# Substitutions in a minibinder against a Teredinibacter turnerae protein

The target is a putative lipoprotein from Teredinibacter turnerae.

Target sequence: MLRRFTLLSLLLALTACGGTEAVFAPQTGFVSIFRLQNNANYTVEVQYRPYSALSSEMIVQQIAAGDEREFFRALKVSADIEQASTPESTFQRLVFIALDGNASYPAIDKLKDSVWAREEDDPVVNYTLSLTDTDFVFATAATPFDEAPDELLLSVR

Starting binder: RIDLYTKDPEEYRKNLKKFIEDQLKELEDRGTDSPYQLDVDDKEEFIEDLKEVLSEEQLEKFLSRVQ

Predicted starting complex, target first:
Amino acid sequence: MLRRFTLLSLLLALTACGGTEAVFAPQTGFVSIFRLQNNANYTVEVQYRPYSALSSEMIVQQIAAGDEREFFRALKVSADIEQASTPESTFQRLVFIALDGNASYPAIDKLKDSVWAREEDDPVVNYTLSLTDTDFVFATAATPFDEAPDELLLSVR
Amino acid sequence: RIDLYTKDPEEYRKNLKKFIEDQLKELEDRGTDSPYQLDVDDKEEFIEDLKEVLSEEQLEKFLSRVQ
């Protein structure tokens, strides 16, 4: 019966755990919500691949000019809200593309945690990125979605 | 805040069920179809626990969002 193995699994978890304080601390499901506040005059396409993804394909969503939308969530079970998932710990790749804008605007990368507004509403953590037209005008090119990075970098120089 | 680890297995199952039901209700209330990442230590064990406490319909709804 599965219930007999439940007691055994608890004993194994106690012996395998290096930190006894972590075993006795309440564990909560912390949900990080990733949101784009599109203050640009363009539809913005977000393309991303989380570390947990089973596929190499990028997830693609479009967020209309003037809209604010969540596009992804990450559940982390932990004793500490500071261990909740962050943009850097969640996304292997994350780029934003201005659609119907100047064709020369590069895709932009906003992966660093520090560029997101973080708001705790325990057990939820909201990460909001705000983009404006100037973010695209002054952007440094992100690594393209499907390119081999080393060949592109050589061609720039 | 819902405690997902307790010494009482029955309380754990109740809390897990409520946690996921609250998540599904929030997603429906917001009208969002955002995908989820499960950043948990043992994803397969977590899913097996969900199977014990959720209806098949609830389980399919939640897992359809998991990336």

All structures and changes in binding here are computed rather than measured.

## The binder's strand and its flanks

The first design is p.Asp3Asn/p.Leu27Ala/p.Tyr36Trp. Binder Asp3 touches target Pro26, while helical Leu27 and strand residue Tyr36 lean on target Arg73. In the prediction, the set appears to compromise binding. Asn3 gains a hydrogen bond and Trp36 keeps Arg73, but Ala27 loses it, which may be the cost.

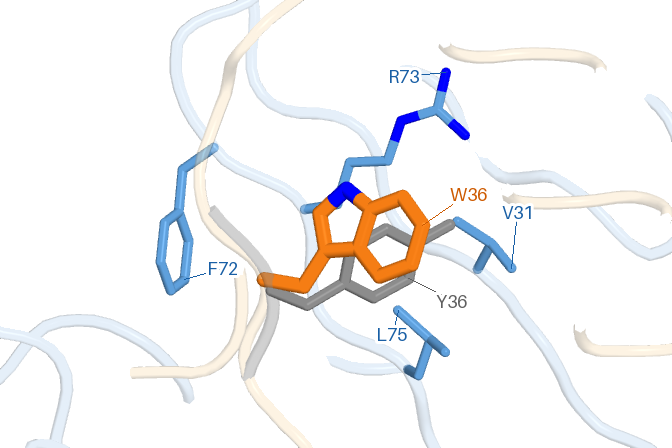
p.Tyr36Trp, old side chain gray and new orange, with target Arg73 and Leu75 in blue. Each close-up shows one of several predicted models, with close polar atoms joined by dashes; a bond that most other predictions lack is treated as absent in the text.

Next comes p.Asp3Ile/p.Tyr36Asp/p.Gln37Ser, which also alters strand residue Gln37, hydrogen-bonded to target Ser52 and resting on Phe72 and Ala74. The predicted call is greatly reduced binding. No reliable pose emerges; two small polar side chains probably leave the strand too little packing surface.

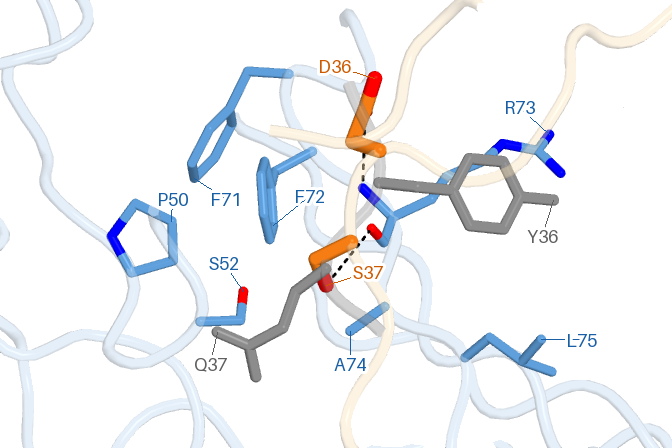
p.Tyr36Asp/p.Gln37Ser with target Ser52, Phe72 and Arg73.

In p.Ser34Tyr/p.Leu38Val/p.Gln67Tyr, the outgoing serine hydrogen-bonds to target Glu70, the leucine touches Leu75, and the glutamine meets Ile59 and Phe72. Modelled affinity falls sharply relative to the running best. The placement is uncertain, though tyrosine may be too bulky for the serine's loop.

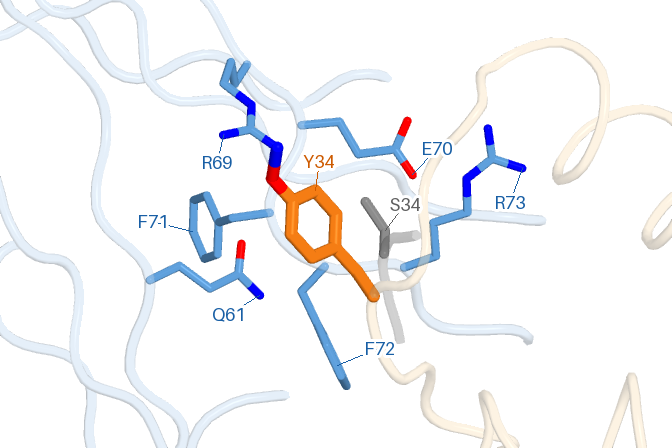
p.Ser34Tyr with target Glu70 and Phe72.

The p.Arg1Asp/p.Pro35Tyr/p.Tyr36His design replaces the partners of target Asp122, Phe72 and Arg73, respectively. It appears to compromise predicted binding severely. There is no dependable pose, but turning the Asp122 salt bridge into a like-charge pair could contribute.

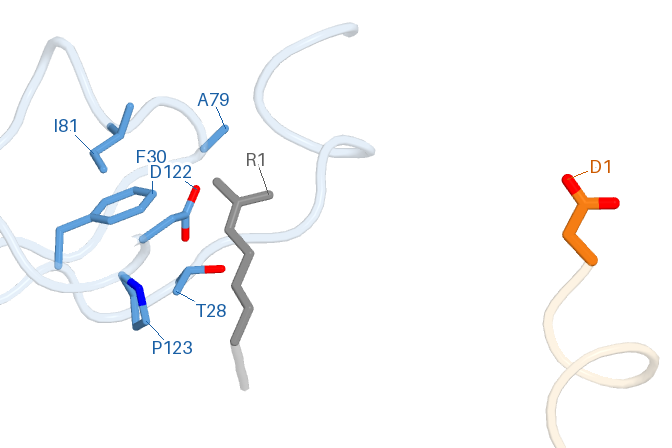
p.Arg1Asp, overlaid on the earlier pose, with target Thr28 and Asp122.

With p.Pro35Asp/p.Phe46Ile, the binder gives up rings lying against target Phe72 and Leu75. The prediction is much weaker binding. Docking is unresolved; aspartate plausibly suits that aromatic neighbour less than proline does.

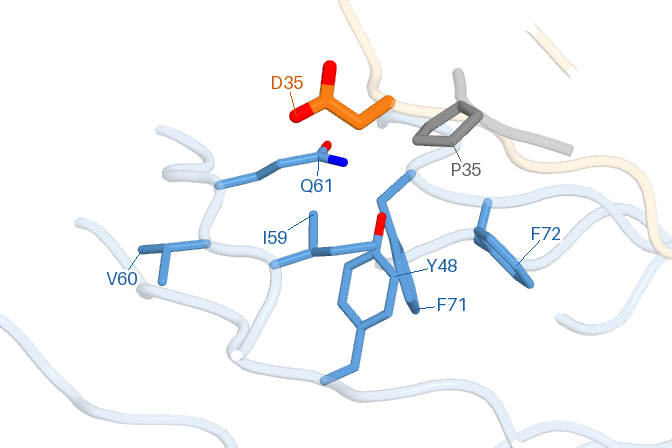
p.Pro35Asp, overlaid on the earlier pose, with target Ile59 and Phe72.

For p.Tyr5Phe/p.Ser34Pro/p.Leu38Ile, where the original residues contact target Gln27, Glu70 and Leu75, computed affinity falls steeply. No clear complex forms in the model. Proline cannot supply serine's hydrogen bond, which is one possible cause.

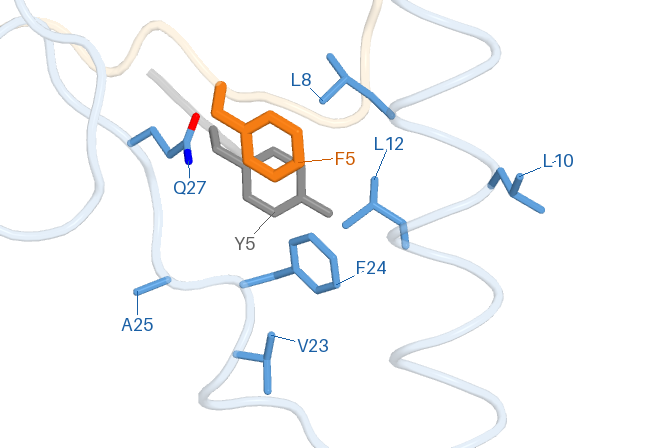
p.Tyr5Phe with target Phe24 and Gln27.

## The helices and the strand's centre

The p.Phe19Tyr/p.Phe46Val design changes two helical phenylalanines that touch target Leu75, the first also reaching Gly29. It appears to compromise modelled binding badly. Without a trustworthy pose, a buried hydroxyl or a cavity in the binder's core is only a guess.

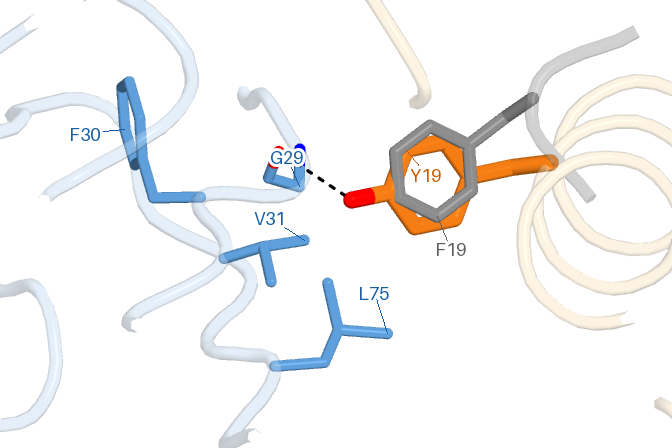
p.Phe19Tyr with target Gly29 and Leu75.

Now take p.Ile2Val/p.Arg30Lys/p.Gln37Met. Binder Ile2 grazes the target, Arg30 pairs with target Glu70 but sits near Arg35 and Arg73, and binder Gln37 hydrogen-bonds to target Ser52. The predicted call is greatly enhanced binding, making this the running best.

The pose shifts, and neither Val2 nor Lys30 holds a steady contact. Met37 keeps the backbone bonds to target Arg73 and Leu75 and extends its packing to Thr90. Better nonpolar filling and less charge repulsion could both contribute.

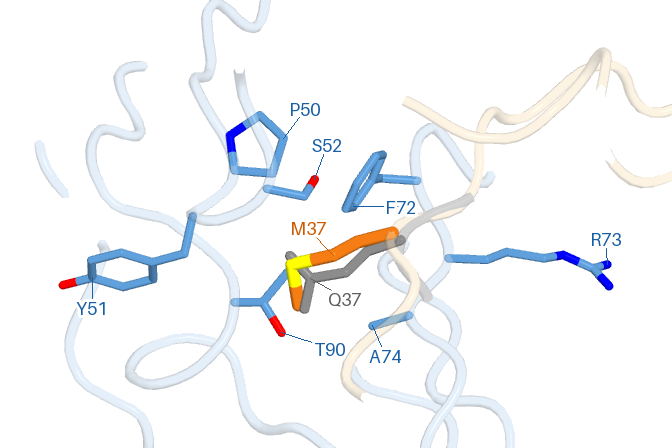
p.Gln37Met with target Ser52, Phe72, Ala74 and Thr90.

On that background, p.Met37Glu/p.Lys43Arg replaces the methionine and a helical lysine that brushes target Ser52. Expected affinity falls sharply. No pose is convincing, perhaps because a carboxylate is costly to bury beside target Phe72.

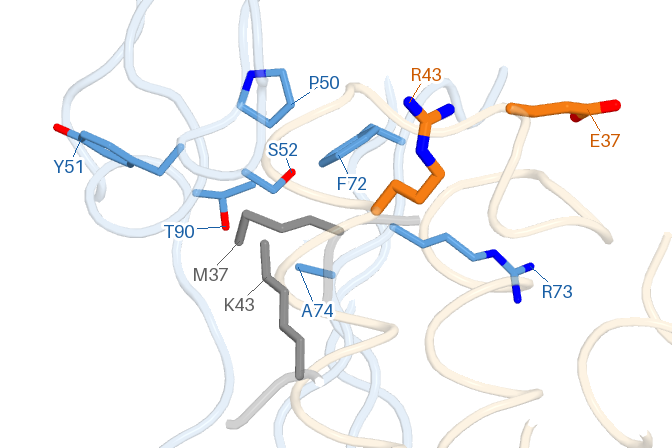
p.Met37Glu/p.Lys43Arg, overlaid on the earlier pose, with target Ser52 and Phe72.

In p.Phe19Asp/p.Asp39Asn/p.Phe46Ala, both phenylalanines contacting target Leu75 change, along with the strand aspartate paired with Lys76. This appears to damage predicted binding heavily. The binder cannot be placed reliably, and lost hydrophobic bulk is a likely factor.

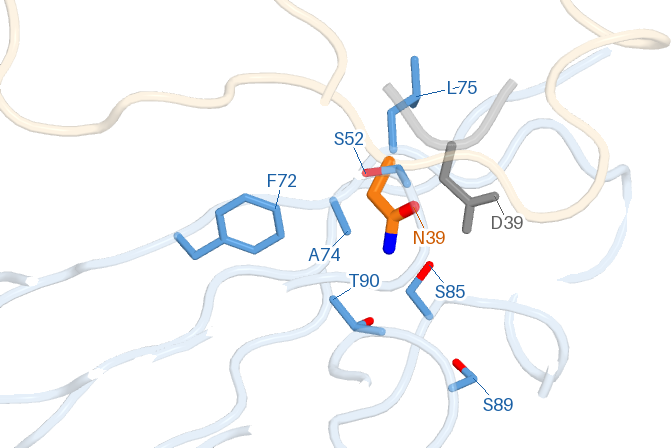
p.Asp39Asn with target Leu75 and Ser85.

## Around target Pro26 and Arg73

Next is p.Glu11Leu/p.Asp33Asn/p.Phe62Tyr, whose outgoing residues touch target Pro26, Arg69 (faintly) and Leu75. The computed verdict is much reduced binding. Leu11 and Tyr62 only skim the target and Asn33 makes no lasting contact, suggesting looser packing from two helices.

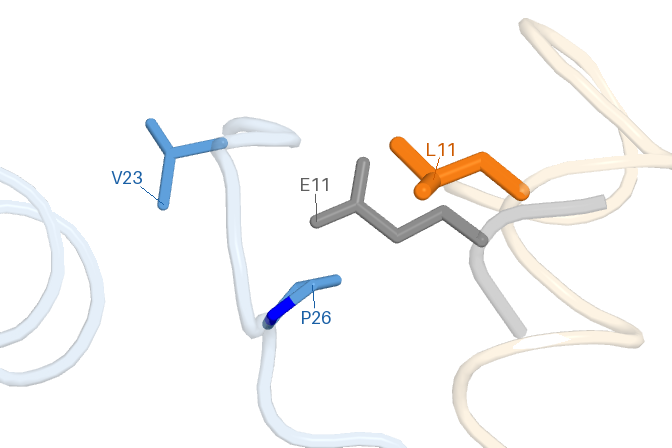
p.Glu11Leu with target Val23 and Pro26.

For p.Ser34Ala/p.Tyr36Trp, which replaces side chains hydrogen-bonded to target Glu70 and Arg73, predicted affinity falls. In a shifted pose, Ala34 still packs and Trp36 reaches target Leu75, but this apparently fails to repay the lost hydrogen bonds.

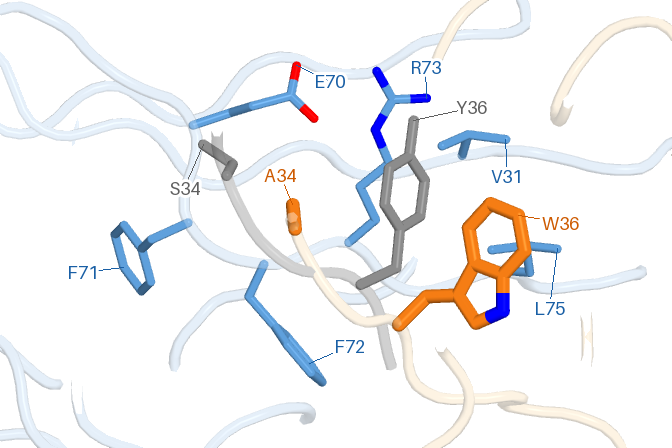
p.Ser34Ala/p.Tyr36Trp with target Glu70, Arg73 and Leu75.

Both residues replaced in p.Gln23Phe/p.Tyr36Ile hydrogen-bond to target Arg73. The pair appears neutral in the prediction and is not kept. The pose moves, with Phe23 against target Val31 and Leu75 and Ile36 against Arg73, so nonpolar contact may offset the missing bonds.

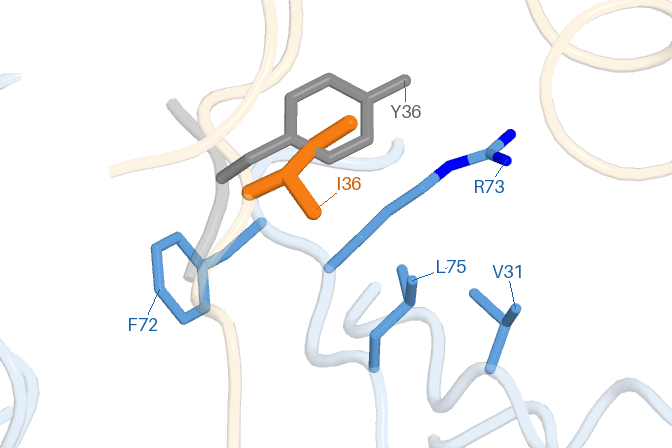
p.Tyr36Ile with target Val31 and Arg73.

## Along the target strand from Phe72 to Lys76

Consider p.Leu27Ala/p.Met37Gln, where the leucine only grazes target Arg73 and the methionine spans Phe72 to Thr90. The predicted call is far weaker binding. The pose shifts, and Gln37 regains its bonds to target Ser52 but misses Thr90. That argues for methionine's packing, although Ala27 may share the blame.

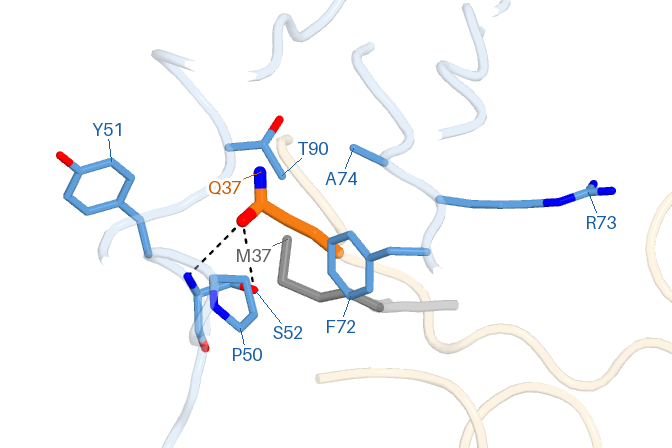
p.Met37Gln with target Ser52 and Thr90.

In p.Arg1Leu/p.Glu11Ile/p.Asp39Asn, the old arginine and aspartate form salt bridges with target Glu21 and Lys76, and the glutamate touches Pro26. Modelled affinity falls. Leu1 finds target Val77 in an altered pose, and Asn39 retains its hydrogen bonds, but both salt bridges go, possibly explaining the decline.

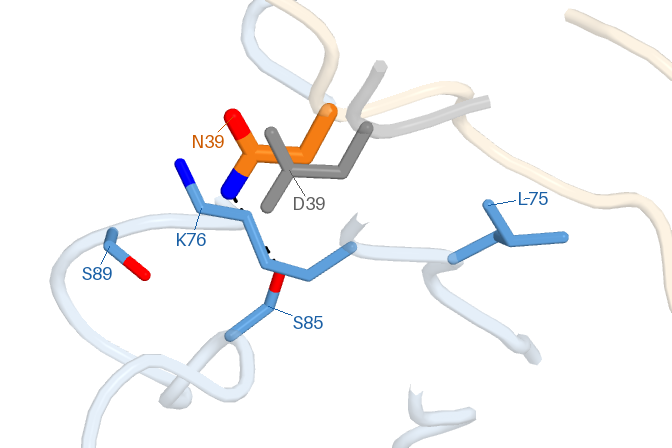
p.Asp39Asn with target Lys76 and Ser85.

The p.Phe19Ile/p.Glu26Gln/p.Met37Ile design changes a ring covering target Gly29 to Val31, an acid paired with Arg73, and the methionine on Phe72. It appears neutral for computed binding and is not carried forward. Ile19 covers less, Gln26 hydrogen-bonds to target Arg73, and Ile37 trades target Thr90 for Pro50 and Ala53. Another sizeable hydrophobe thus seems acceptable at 37.

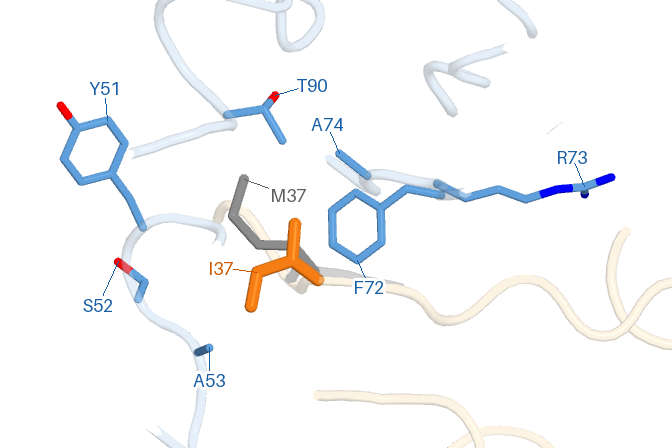
p.Met37Ile with target Ala53, Phe72 and Ala74.

Then comes p.Glu26Phe/p.Met37Arg/p.Phe46Val, at residues meeting target Arg73, Phe72 and Leu75. Binding is predicted to drop greatly. The binder shifts: Phe26 touches target Arg73 without a salt bridge, Val46 loses Leu75, and Arg37 hardly engages, again suggesting that charge fits poorly there.

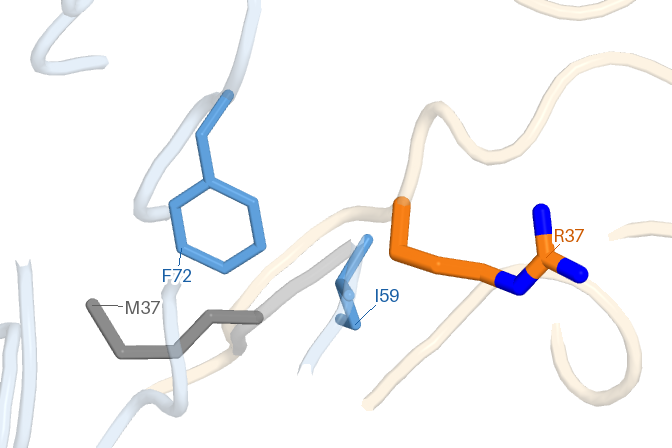
p.Met37Arg, with the old binder overlaid on the new pose, near target Ile59 and Phe72.

For p.Ile20Leu/p.Met37Ala, replacing a marginal contact with target Leu75 and the same methionine, expected affinity falls. Leu20 has no stable contact. Ala37 keeps the backbone pairing but loses target Ser52 and Thr90, so it is probably too short.

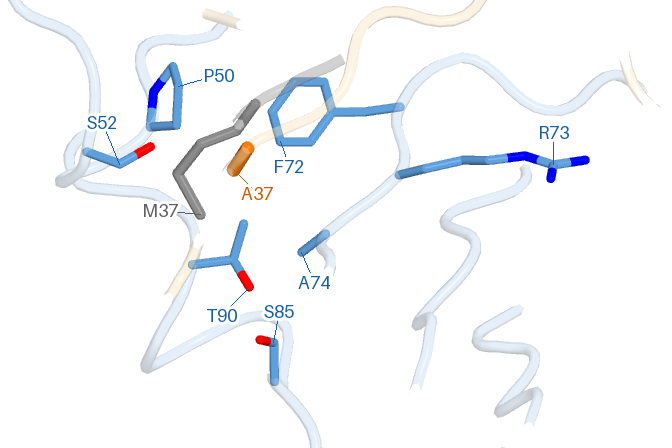
p.Met37Ala with target Ser52, Ala74 and Thr90.

In p.Glu26Asp/p.Tyr36Trp, both outgoing residues engage target Arg73, by salt bridge and hydrogen bond respectively. The pair appears to boost predicted binding and becomes the running best.

Asp26 keeps the bridge, Trp36 lies across target Arg73 and Leu75, and a shift restores binder Arg1's pairing with target Asp122. The earlier Trp36 designs sacrificed binder Leu27 or Ser34, so tryptophan may help when those remain, though its effect cannot be separated from Asp26's.

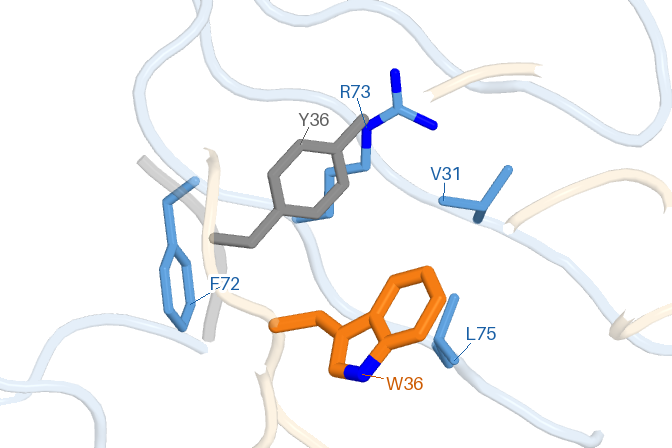
p.Tyr36Trp with target Val31, Arg73 and Leu75.

## The whole interface

The overall best is p.Ile2Val/p.Glu26Asp/p.Arg30Lys/p.Tyr36Trp/p.Gln37Met, which has a confidently modelled interface and is predicted to bind far better than the start.

Final sequence: RVDLYTKDPEEYRKNLKKFIEDQLKDLEDKGTDSPWMLDVDDKEEFIEDLKEVLSEEQLEKFLSRVQ

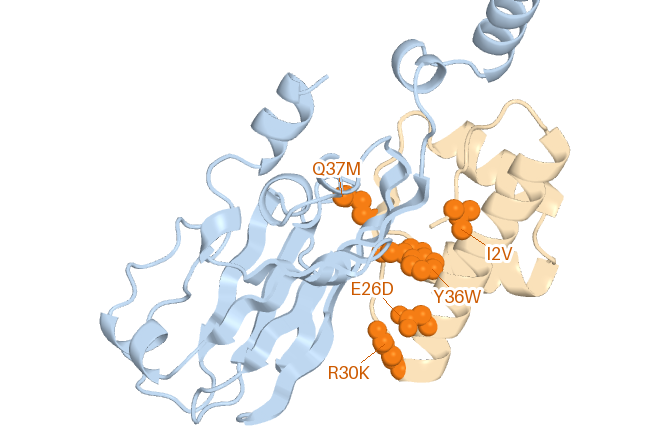
The final complex, target pale blue and binder pale orange, with substituted side chains as orange spheres.

The predictions favor a binder whose residues 35 to 39 pair backbone to backbone with target Arg73 and Leu75. Because substitutions always come in groups, the side-chain preferences are inferences. The clearest is a sizeable nonpolar residue at binder position 37, methionine or isoleucine, against target Phe72 and Ala74. Position 36 suits a large side chain over target Arg73, and Pro35, Leu38 and the helical phenylalanines 19, 46 and 62 seem worth keeping for packing.

Around that centre, the favored designs keep binder Ser34 bonded to target Glu70, binder Asp39 beside target Lys76, and an acid at 26 facing target Arg73. The predictions discourage charged or small residues at 37, added polarity at the helical phenylalanines, and trimming Leu27 or Ser34 to alanine.